# Side-chain swaps in a minibinder against a Ktedonobacterales TIR domain

The starting design is a 93-residue minibinder that lays its β-sheet against a partly helical surface of the target, a TIR domain-containing protein from Ktedonobacterales.

Target sequence: MMDERNTGQEPSRFVRDKAFISYSRSDAKYLSELHAHLKFHTRNGMINFWDDTMIKPGERWSEKITHGLQSAKVAVFLVSAEFLASDFIATRELPPLLTAAAQEGVVILSVILSPSAFKYSPLAQFQTVNVPSNPLSAMTKGQRQAVWVSVAESIKEALKLP

Starting binder: GVEYFIVGEELAKDPRLEKLAEKIAKELEKEFKDEDWDINILIQLSHDGKLYITVLAYDEEDEEKFNFSVEAELDEDPDKILEKVKKEIEKVK

Backbone model:
């Protein structure tokens, strides 16, 4: 078994077989709602969750966070003002990693949780699950469940799950 | 009802955390048995290697009743962690 790593100069040596879900710790309510729709996550190791405390002010993304995004086939961002204000989303490493992921066919989705400056963020160039003018905070619980069903279906489809 | 979510592969494999989450859930079921609230427990790993445990409660009208968090060392005695959670529960009763 000599050849997969033997090219030595493979620019993307990452297997993309996971979901990457990023959120602010202050939005834990919405994460818990989404979790109820991700029961297939019991298939160990398929979903990586990253909260906004992963980077201290002035620090760079760790290699673990970077590898997490590079192993994603689908990346979902739970967007709020708190999330967009975080050092996690503000890091210089994120825009080029998102661009590379998109070029490699990664599905990049934003769920707009609450009013925010989303249109000025590096995420604004990618697909949203709901329009920014209708954030989840303006929805009933039942309406939010429909959004979570859609997100869960996107994750299942990207990961080729039943 | 009361549900819990152990966030991330590393923590989800740890049977100590599953048992801790179950004990926290039972304490919350007991303390708020007369309320018709959705209570969610999240157990997460922070970037500095500590556990971060969040408990959220919302009523049928989607109004927040409480939201608190505790920190613990990853290798801390689960019974001590449970006691930290119980102290926070007393504050929101």

On the binder's first strand, Phe5 and Val7 cover a patch formed by target Leu31, His35 and Phe49. From the second, Gln44 hydrogen-bonds to target Tyr23, while Tyr52, Leu56 and Tyr58 on the third rest against target Arg25, Ala28 and Lys29, respectively. Binder Asp38 forms a salt bridge with target Lys141, and binder Asp62 with target Lys29 and Arg144.

All structures and binding effects here are computed, with nothing measured in the lab. Each variant makes one swap in the parent sequence, meaning the best design up to that point.

## 1. Q44I

As a result of Q44I, predicted affinity drops sharply. Binder Gln44, on strand 2, hydrogen-bonds to target Tyr23, and with isoleucine there the complex cannot be modelled reliably. A branched hydrocarbon offers the tyrosine hydroxyl no partner, which is the likely problem. Gln44 stays.

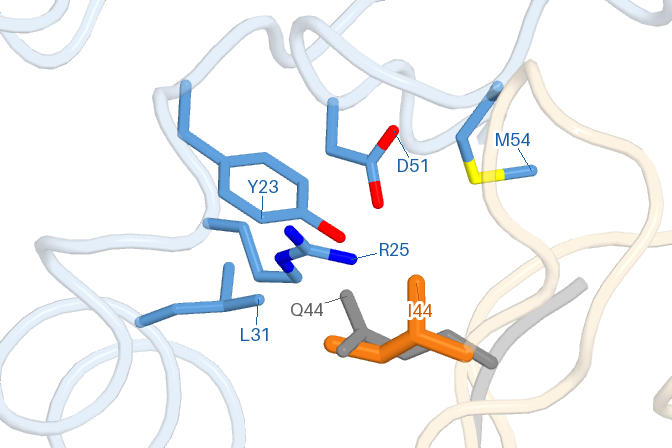
Q44I, with the old side chain in gray, the new one in orange, and target Tyr23, Arg25, Leu31, Asp51 and Met54 in blue. The close-ups each come from a single predicted structure, whose polar contacts are dashed; only those that persist from model to model count as bonds in the text.

## 2. H47Q

Relative to the parent sequence, H47Q greatly strengthens the modelled association. The binder's loop histidine hydrogen-bonds to the backbone of target Thr53 and leans on Thr53, Met54 and Lys56. Glutamine instead hydrogen-bonds to target Glu59 and Ser62 and lies against Glu59 and Ile65.

The whole binder shifts: its Phe5 trades target Leu31 and Phe49 for Ala36, and its Val7 leaves target Phe49 for His35 and Asp52. The gain may therefore reflect the new seating as well as the flexible amide's own bonds. H47Q is carried forward.

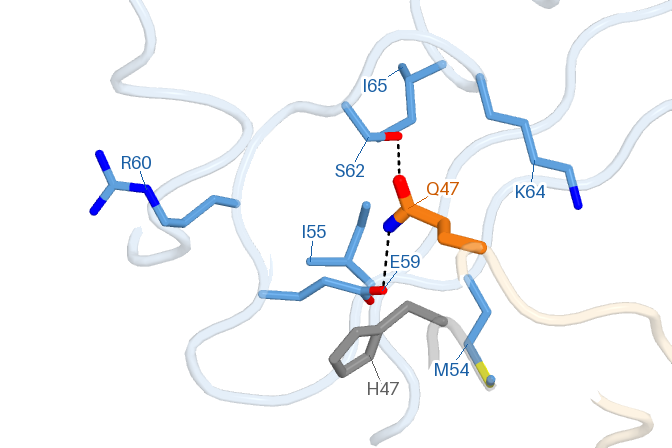
H47Q beside target residues including Met54, Glu59, Ser62 and Ile65.

## 3. V7L

Following V7L, predicted binding is enhanced. Either side chain at this strand 1 position touches target His35 and Asp52, so leucine's extra carbon may simply fill the space better. Binder Gln44 also gains contact with target Met54, while binder Leu42 leaves target Leu31. The parent sequence now carries H47Q and V7L.

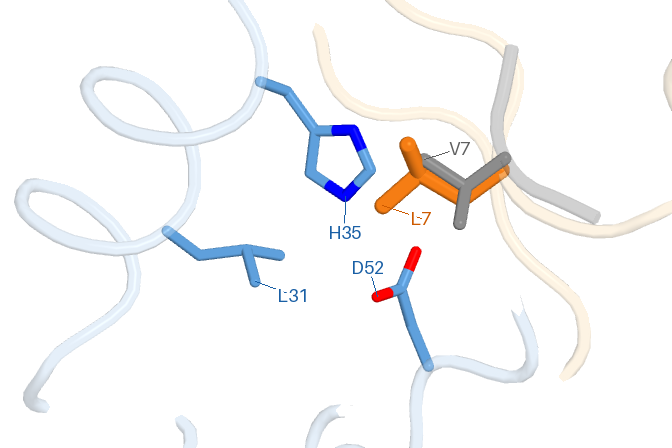
V7L with target Leu31, His35 and Asp52.

## 4. G8K

G8K severely weakens computed binding. The binder's loop glycine only grazes target Trp50, whereas lysine forms a salt bridge with target Asp51. Elsewhere, binder Gln47 gains a backbone hydrogen bond with target Lys64, and binder Asn67 loses its bond to target Arg25. These contacts do not readily explain the drop; perhaps the loop needs glycine's backbone freedom. Gly8 is kept.

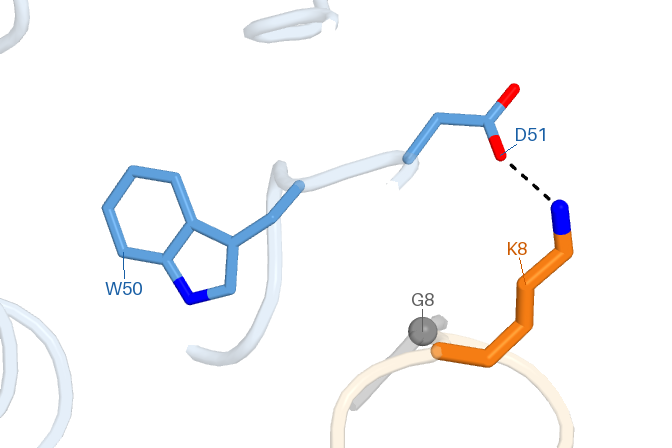
G8K next to target Trp50 and Asp51.

## 5. S46D

As a result of S46D, expected affinity falls steeply. Binder Ser46, on strand 2, only brushes target Lys56 and Lys64, and aspartate makes similarly faint contact with target Arg25. The binder moves, however. Despite some new contacts, its Glu9 loses a salt bridge to target Lys18, and its Leu7 and Gln44 part from target Asp52 and Met54. The added charge may disfavor the parent's seating, and the swap is dropped.

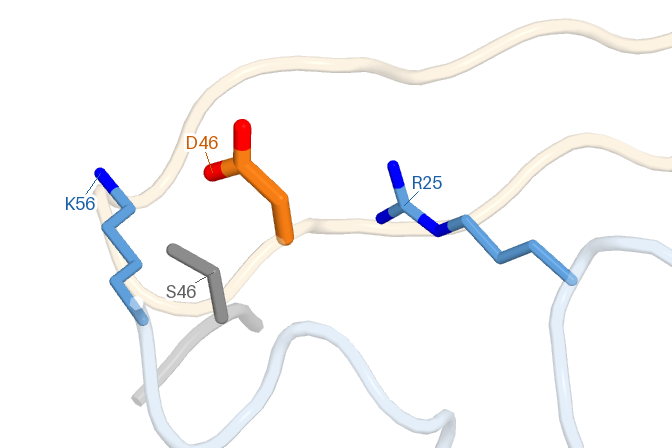
S46D with target Arg25 and Lys56.

## 6. Y58E

Compared with the parent sequence, Y58E greatly weakens the predicted association. Binder Tyr58, on strand 3, lies against target Lys29, while the glutamate variant finds no dependable placement. An acid near a lysine sounds attractive, but it removes a broad packing surface and may crowd the negative charge of binder Asp62. Tyr58 remains.

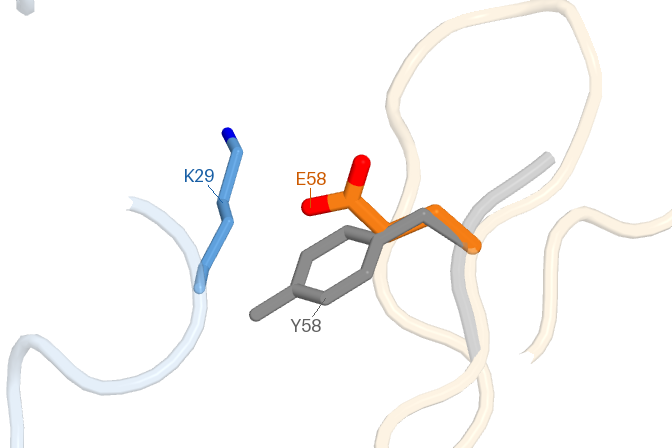
Y58E laid onto the earlier design's pose, with target Lys29.

## 7. Y52V

Following Y52V, modelled binding is much reduced. From strand 3, binder Tyr52 hydrogen-bonds to target Arg25 and nestles among Arg25, Met54 and Lys56. Valine scarcely reaches that arginine, and binder Asn67 loses its bond to it too. Valine suits a strand but seems to lack the reach and hydroxyl useful here, so it is not kept.

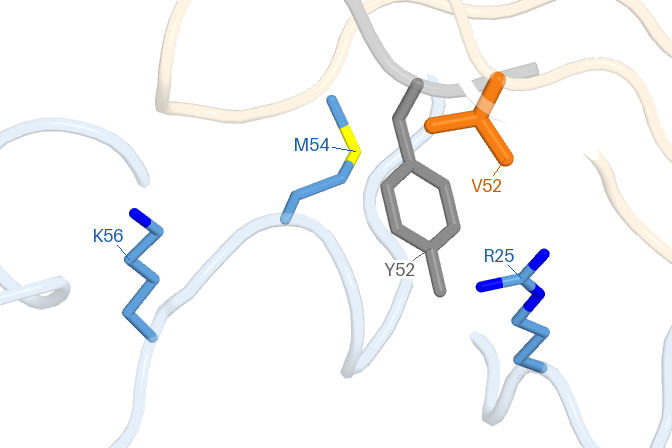
Y52V among target Arg25, Met54 and Lys56.

## 8. Q44H

Q44H substantially weakens predicted binding. Binder Gln44 now both bonds to target Tyr23 and touches target Met54, but histidine yields no trustworthy complex. Histidine can form hydrogen bonds, so polarity alone appears insufficient; its rigid ring probably cannot match the amide's geometry. The parent sequence stands.

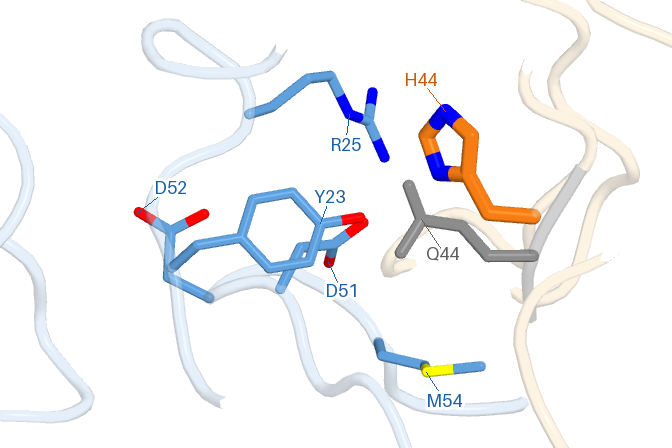
Q44H with target Tyr23, Arg25, Asp51, Asp52 and Met54.

## 9. E3Q

As a result of E3Q, computed affinity decreases sharply. Binder Glu3, on strand 1, forms a salt bridge with target Lys39, whereas glutamine only skims that lysine and target Ala36. Binder Asn67 and Ser69 also lose their hydrogen bonds to target Arg25. The swap nearly preserves shape, which points to charge as the useful feature. Glu3 stays.

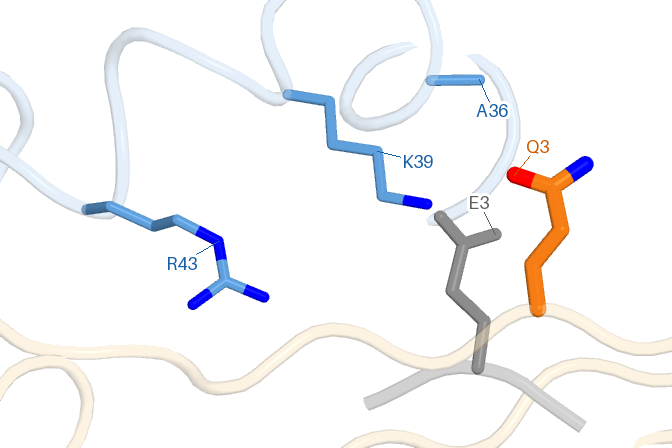
E3Q near target Ala36, Lys39 and Arg43.

## 10. Q44N

Relative to the parent sequence, Q44N makes the modelled association far weaker. Asparagine keeps the amide but loses glutamine's contacts with target Tyr23 and Met54, only grazing Asp51. A new salt bridge from binder Asp48 to target Lys56 does not compensate. Together with the isoleucine and histidine variants, this suggests that both the amide and its reach matter. Gln44 is retained.

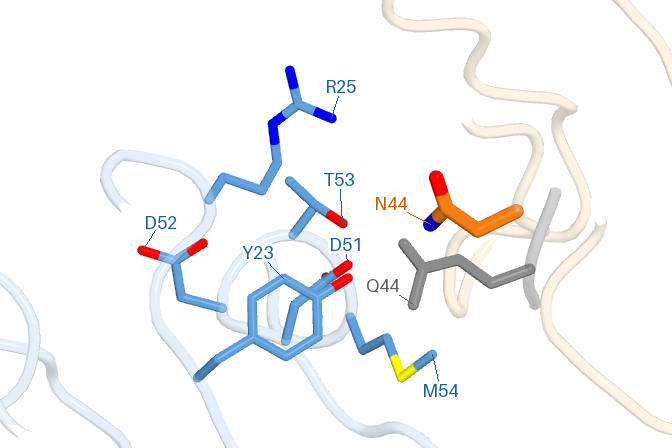
Q44N beside target residues including Tyr23, Asp51 and Met54.

## 11. F5L

Following F5L, predicted binding is greatly reduced. Binder Phe5, on strand 1, spans His35, Ala36 and Lys39 of a target helix, while leucine reaches only His35. Binder Asp48 again pairs with target Lys56, and binder Asn67 loses its bond to target Arg25. The ring's breadth seems to matter beyond simple hydrophobicity, and Phe5 stays.

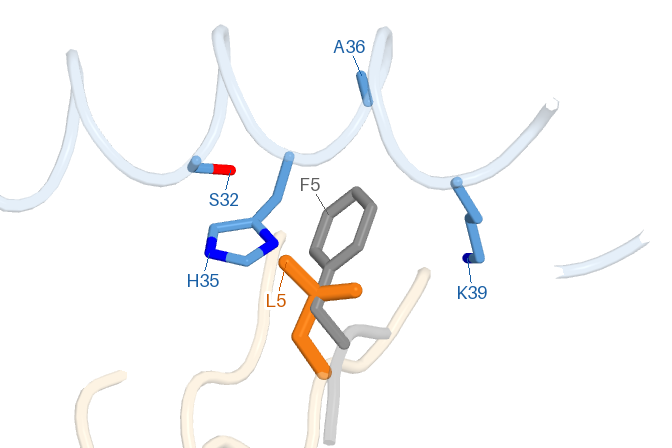
F5L against target Ser32, His35, Ala36 and Lys39.

## 12. Q47R

Q47R severely weakens expected binding. Arginine might seem a natural partner for target Glu59, but it gives up glutamine's bonds to Glu59 and Ser62 and settles against target Thr53, bonding backbone to backbone. The binder shifts, its Gln44 gaining a bond to target Asp51 while contacts with target Lys18, Asp52 and Met54 are lost. Arginine may be too long for glutamine's niche, and is set aside.

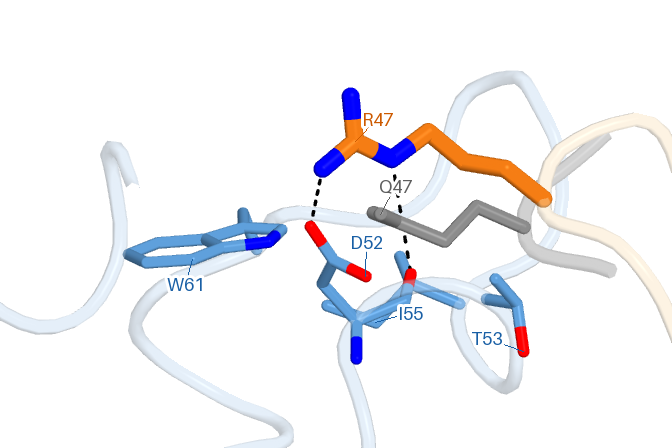
Q47R, with the old binder laid onto the new pose, and target Asp52, Thr53, Ile55 and Trp61.

## 13. A12N

With A12N, predicted affinity holds about steady. Both alanine and asparagine, on the binder's first helix, make only glancing contact with target Asn48. The position appears peripheral, with no hydrogen bond emerging for the new amide. The parent sequence keeps Ala12.

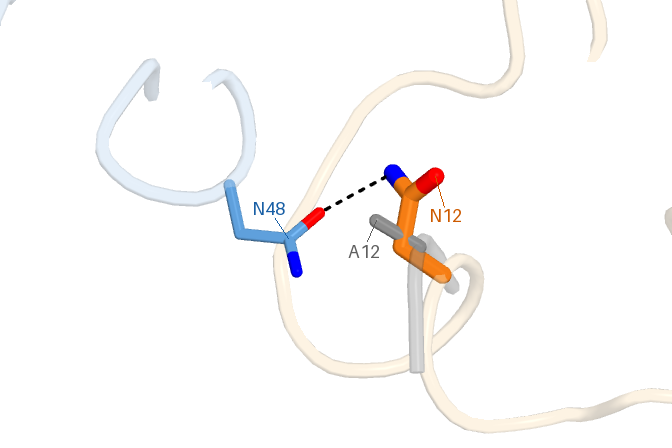
A12N next to target Asn48.

## 14. D62N

Compared with the parent sequence, D62N greatly weakens the computed association. Binder Asp62 reaches from a loop to pair with target Lys29 and Arg144, although it also sits near target Glu33. Neutral asparagine gives no reliable bound arrangement. The salt bridges are probably worth much more than any relief from repulsion, so Asp62 remains.

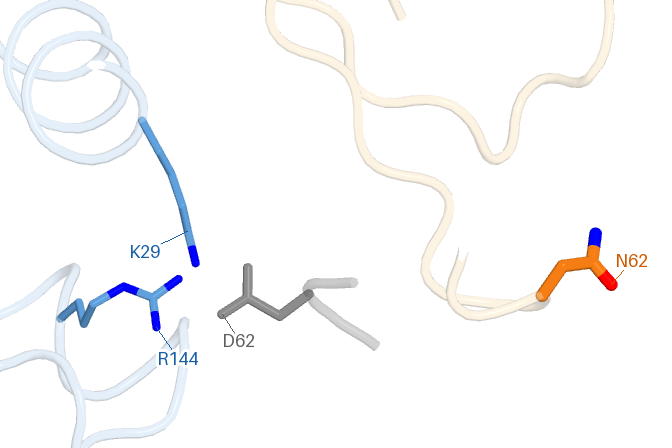
D62N laid onto the earlier design's pose, with target Lys29 and Arg144.

## 15. L56F

Following L56F, modelled binding is sharply reduced. Binder Leu56, on strand 3, sits on target Ala28, and phenylalanine keeps that contact while adding Lys29. Binder Phe5 gains target Ser32, but binder Tyr52 no longer lies against target Arg25. The bulkier ring may disturb the fit nearby, though the contacts alone do not settle it. Leu56 is kept.

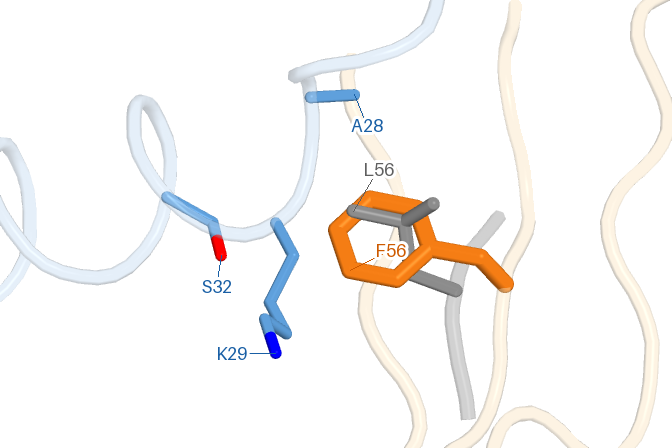
L56F with target Ala28, Lys29 and Ser32.

## 16. E71K

E71K drastically weakens predicted binding. Binder Glu71, on strand 4, forms a salt bridge with target Lys56, and reversing its charge leaves the binder's placement uncertain. Setting lysine opposite lysine presumably turns attraction into repulsion. The swap is discarded.

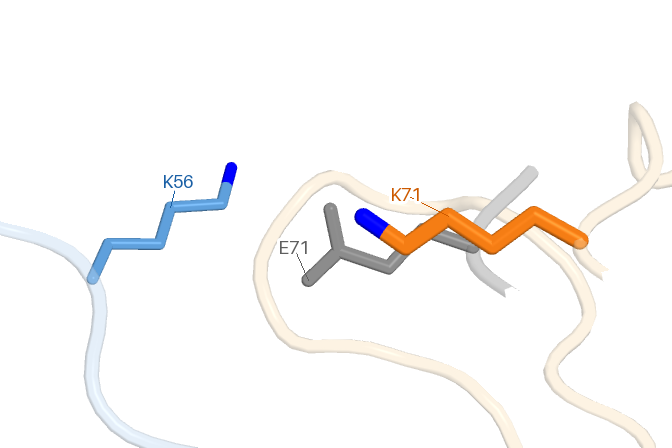
E71K beside target Lys56.

## 17. Y58M

As a result of Y58M, expected affinity falls steeply. Methionine still touches target Lys29, as tyrosine does. Binder Leu56 also gains contact with that lysine, while binder Tyr52 loses target Lys56. These modest changes hardly explain the drop, but alongside Y58E they suggest a preference for the flat aromatic ring. Tyr58 stays.

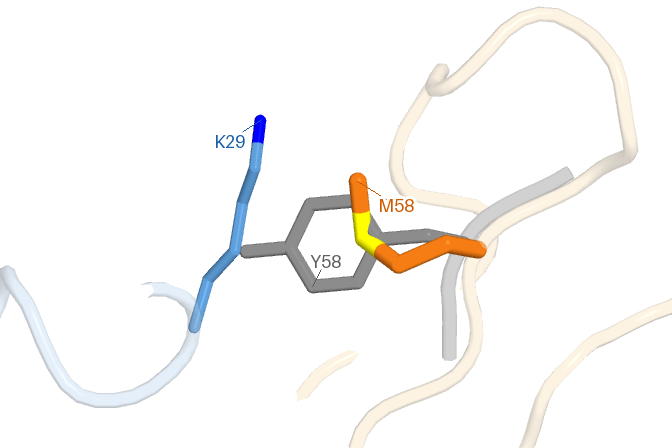
Y58M with target Lys29.

## 18. Q47E

Relative to the parent sequence, Q47E leaves the predicted association far weaker. Glutamate loses glutamine's bonds to target Glu59 and Ser62 and rests on target Met54. The binder shifts, its Leu7 trading target Asp52 for Phe49, and its Gln44 and Tyr52 leaving target Met54. Repulsion from Glu59 is plausible, and with histidine and arginine also behind, a neutral amide seems the best fit. Gln47 is retained.

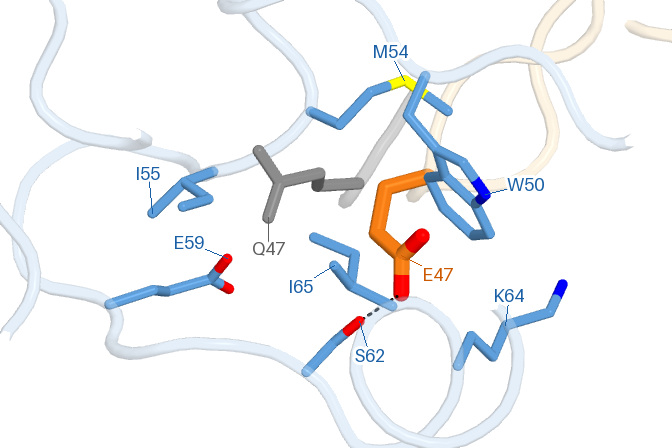
Q47E among target residues including Met54, Glu59, Ser62 and Ile65.

## What this target wants from a binder

The best design carries H47Q and V7L, and is predicted to bind far better than the starting one, with a confidently modelled interface.

Final binder: GVEYFILGEELAKDPRLEKLAEKIAKELEKEFKDEDWDINILIQLSQDGKLYITVLAYDEEDEEKFNFSVEAELDEDPDKILEKVKKEIEKVK

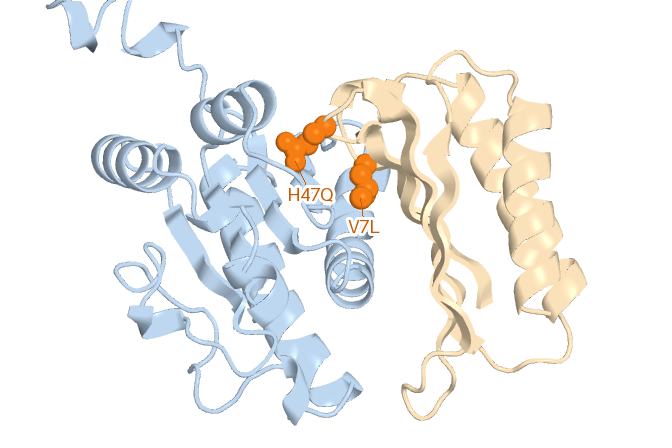
The whole final complex, with the target in pale blue, the binder in pale orange, and the changed side chains, Leu7 and Gln47, as orange spheres.

The predictions favor glutamine at binder positions 44 and 47, the first reaching target Tyr23 and the second target Glu59 and Ser62. For packing, they favor aromatic rings at binder positions 5, 52 and 58, against target His35, Arg25 and Lys29, respectively. Leucine is preferred over valine at binder position 7 and over phenylalanine at 56.

The target presents many basic side chains, and the predictions favor keeping acids opposite them: binder Glu3 for target Lys39, binder Asp62 for target Lys29 and Arg144, and binder Glu71 for target Lys56. The hydrogen bonds from binder Tyr52, Asn67 and Ser69 to target Arg25 also look worth preserving, although Asn67 and Ser69 are never swapped themselves.

On this computed evidence, avoid neutralizing or reversing those acids, replacing the rings with smaller side chains, or putting charge at binder positions 8, 46 and 47. Judge any new contact by its effect on the whole interface, since an added salt bridge or larger ring can accompany much weaker predicted binding.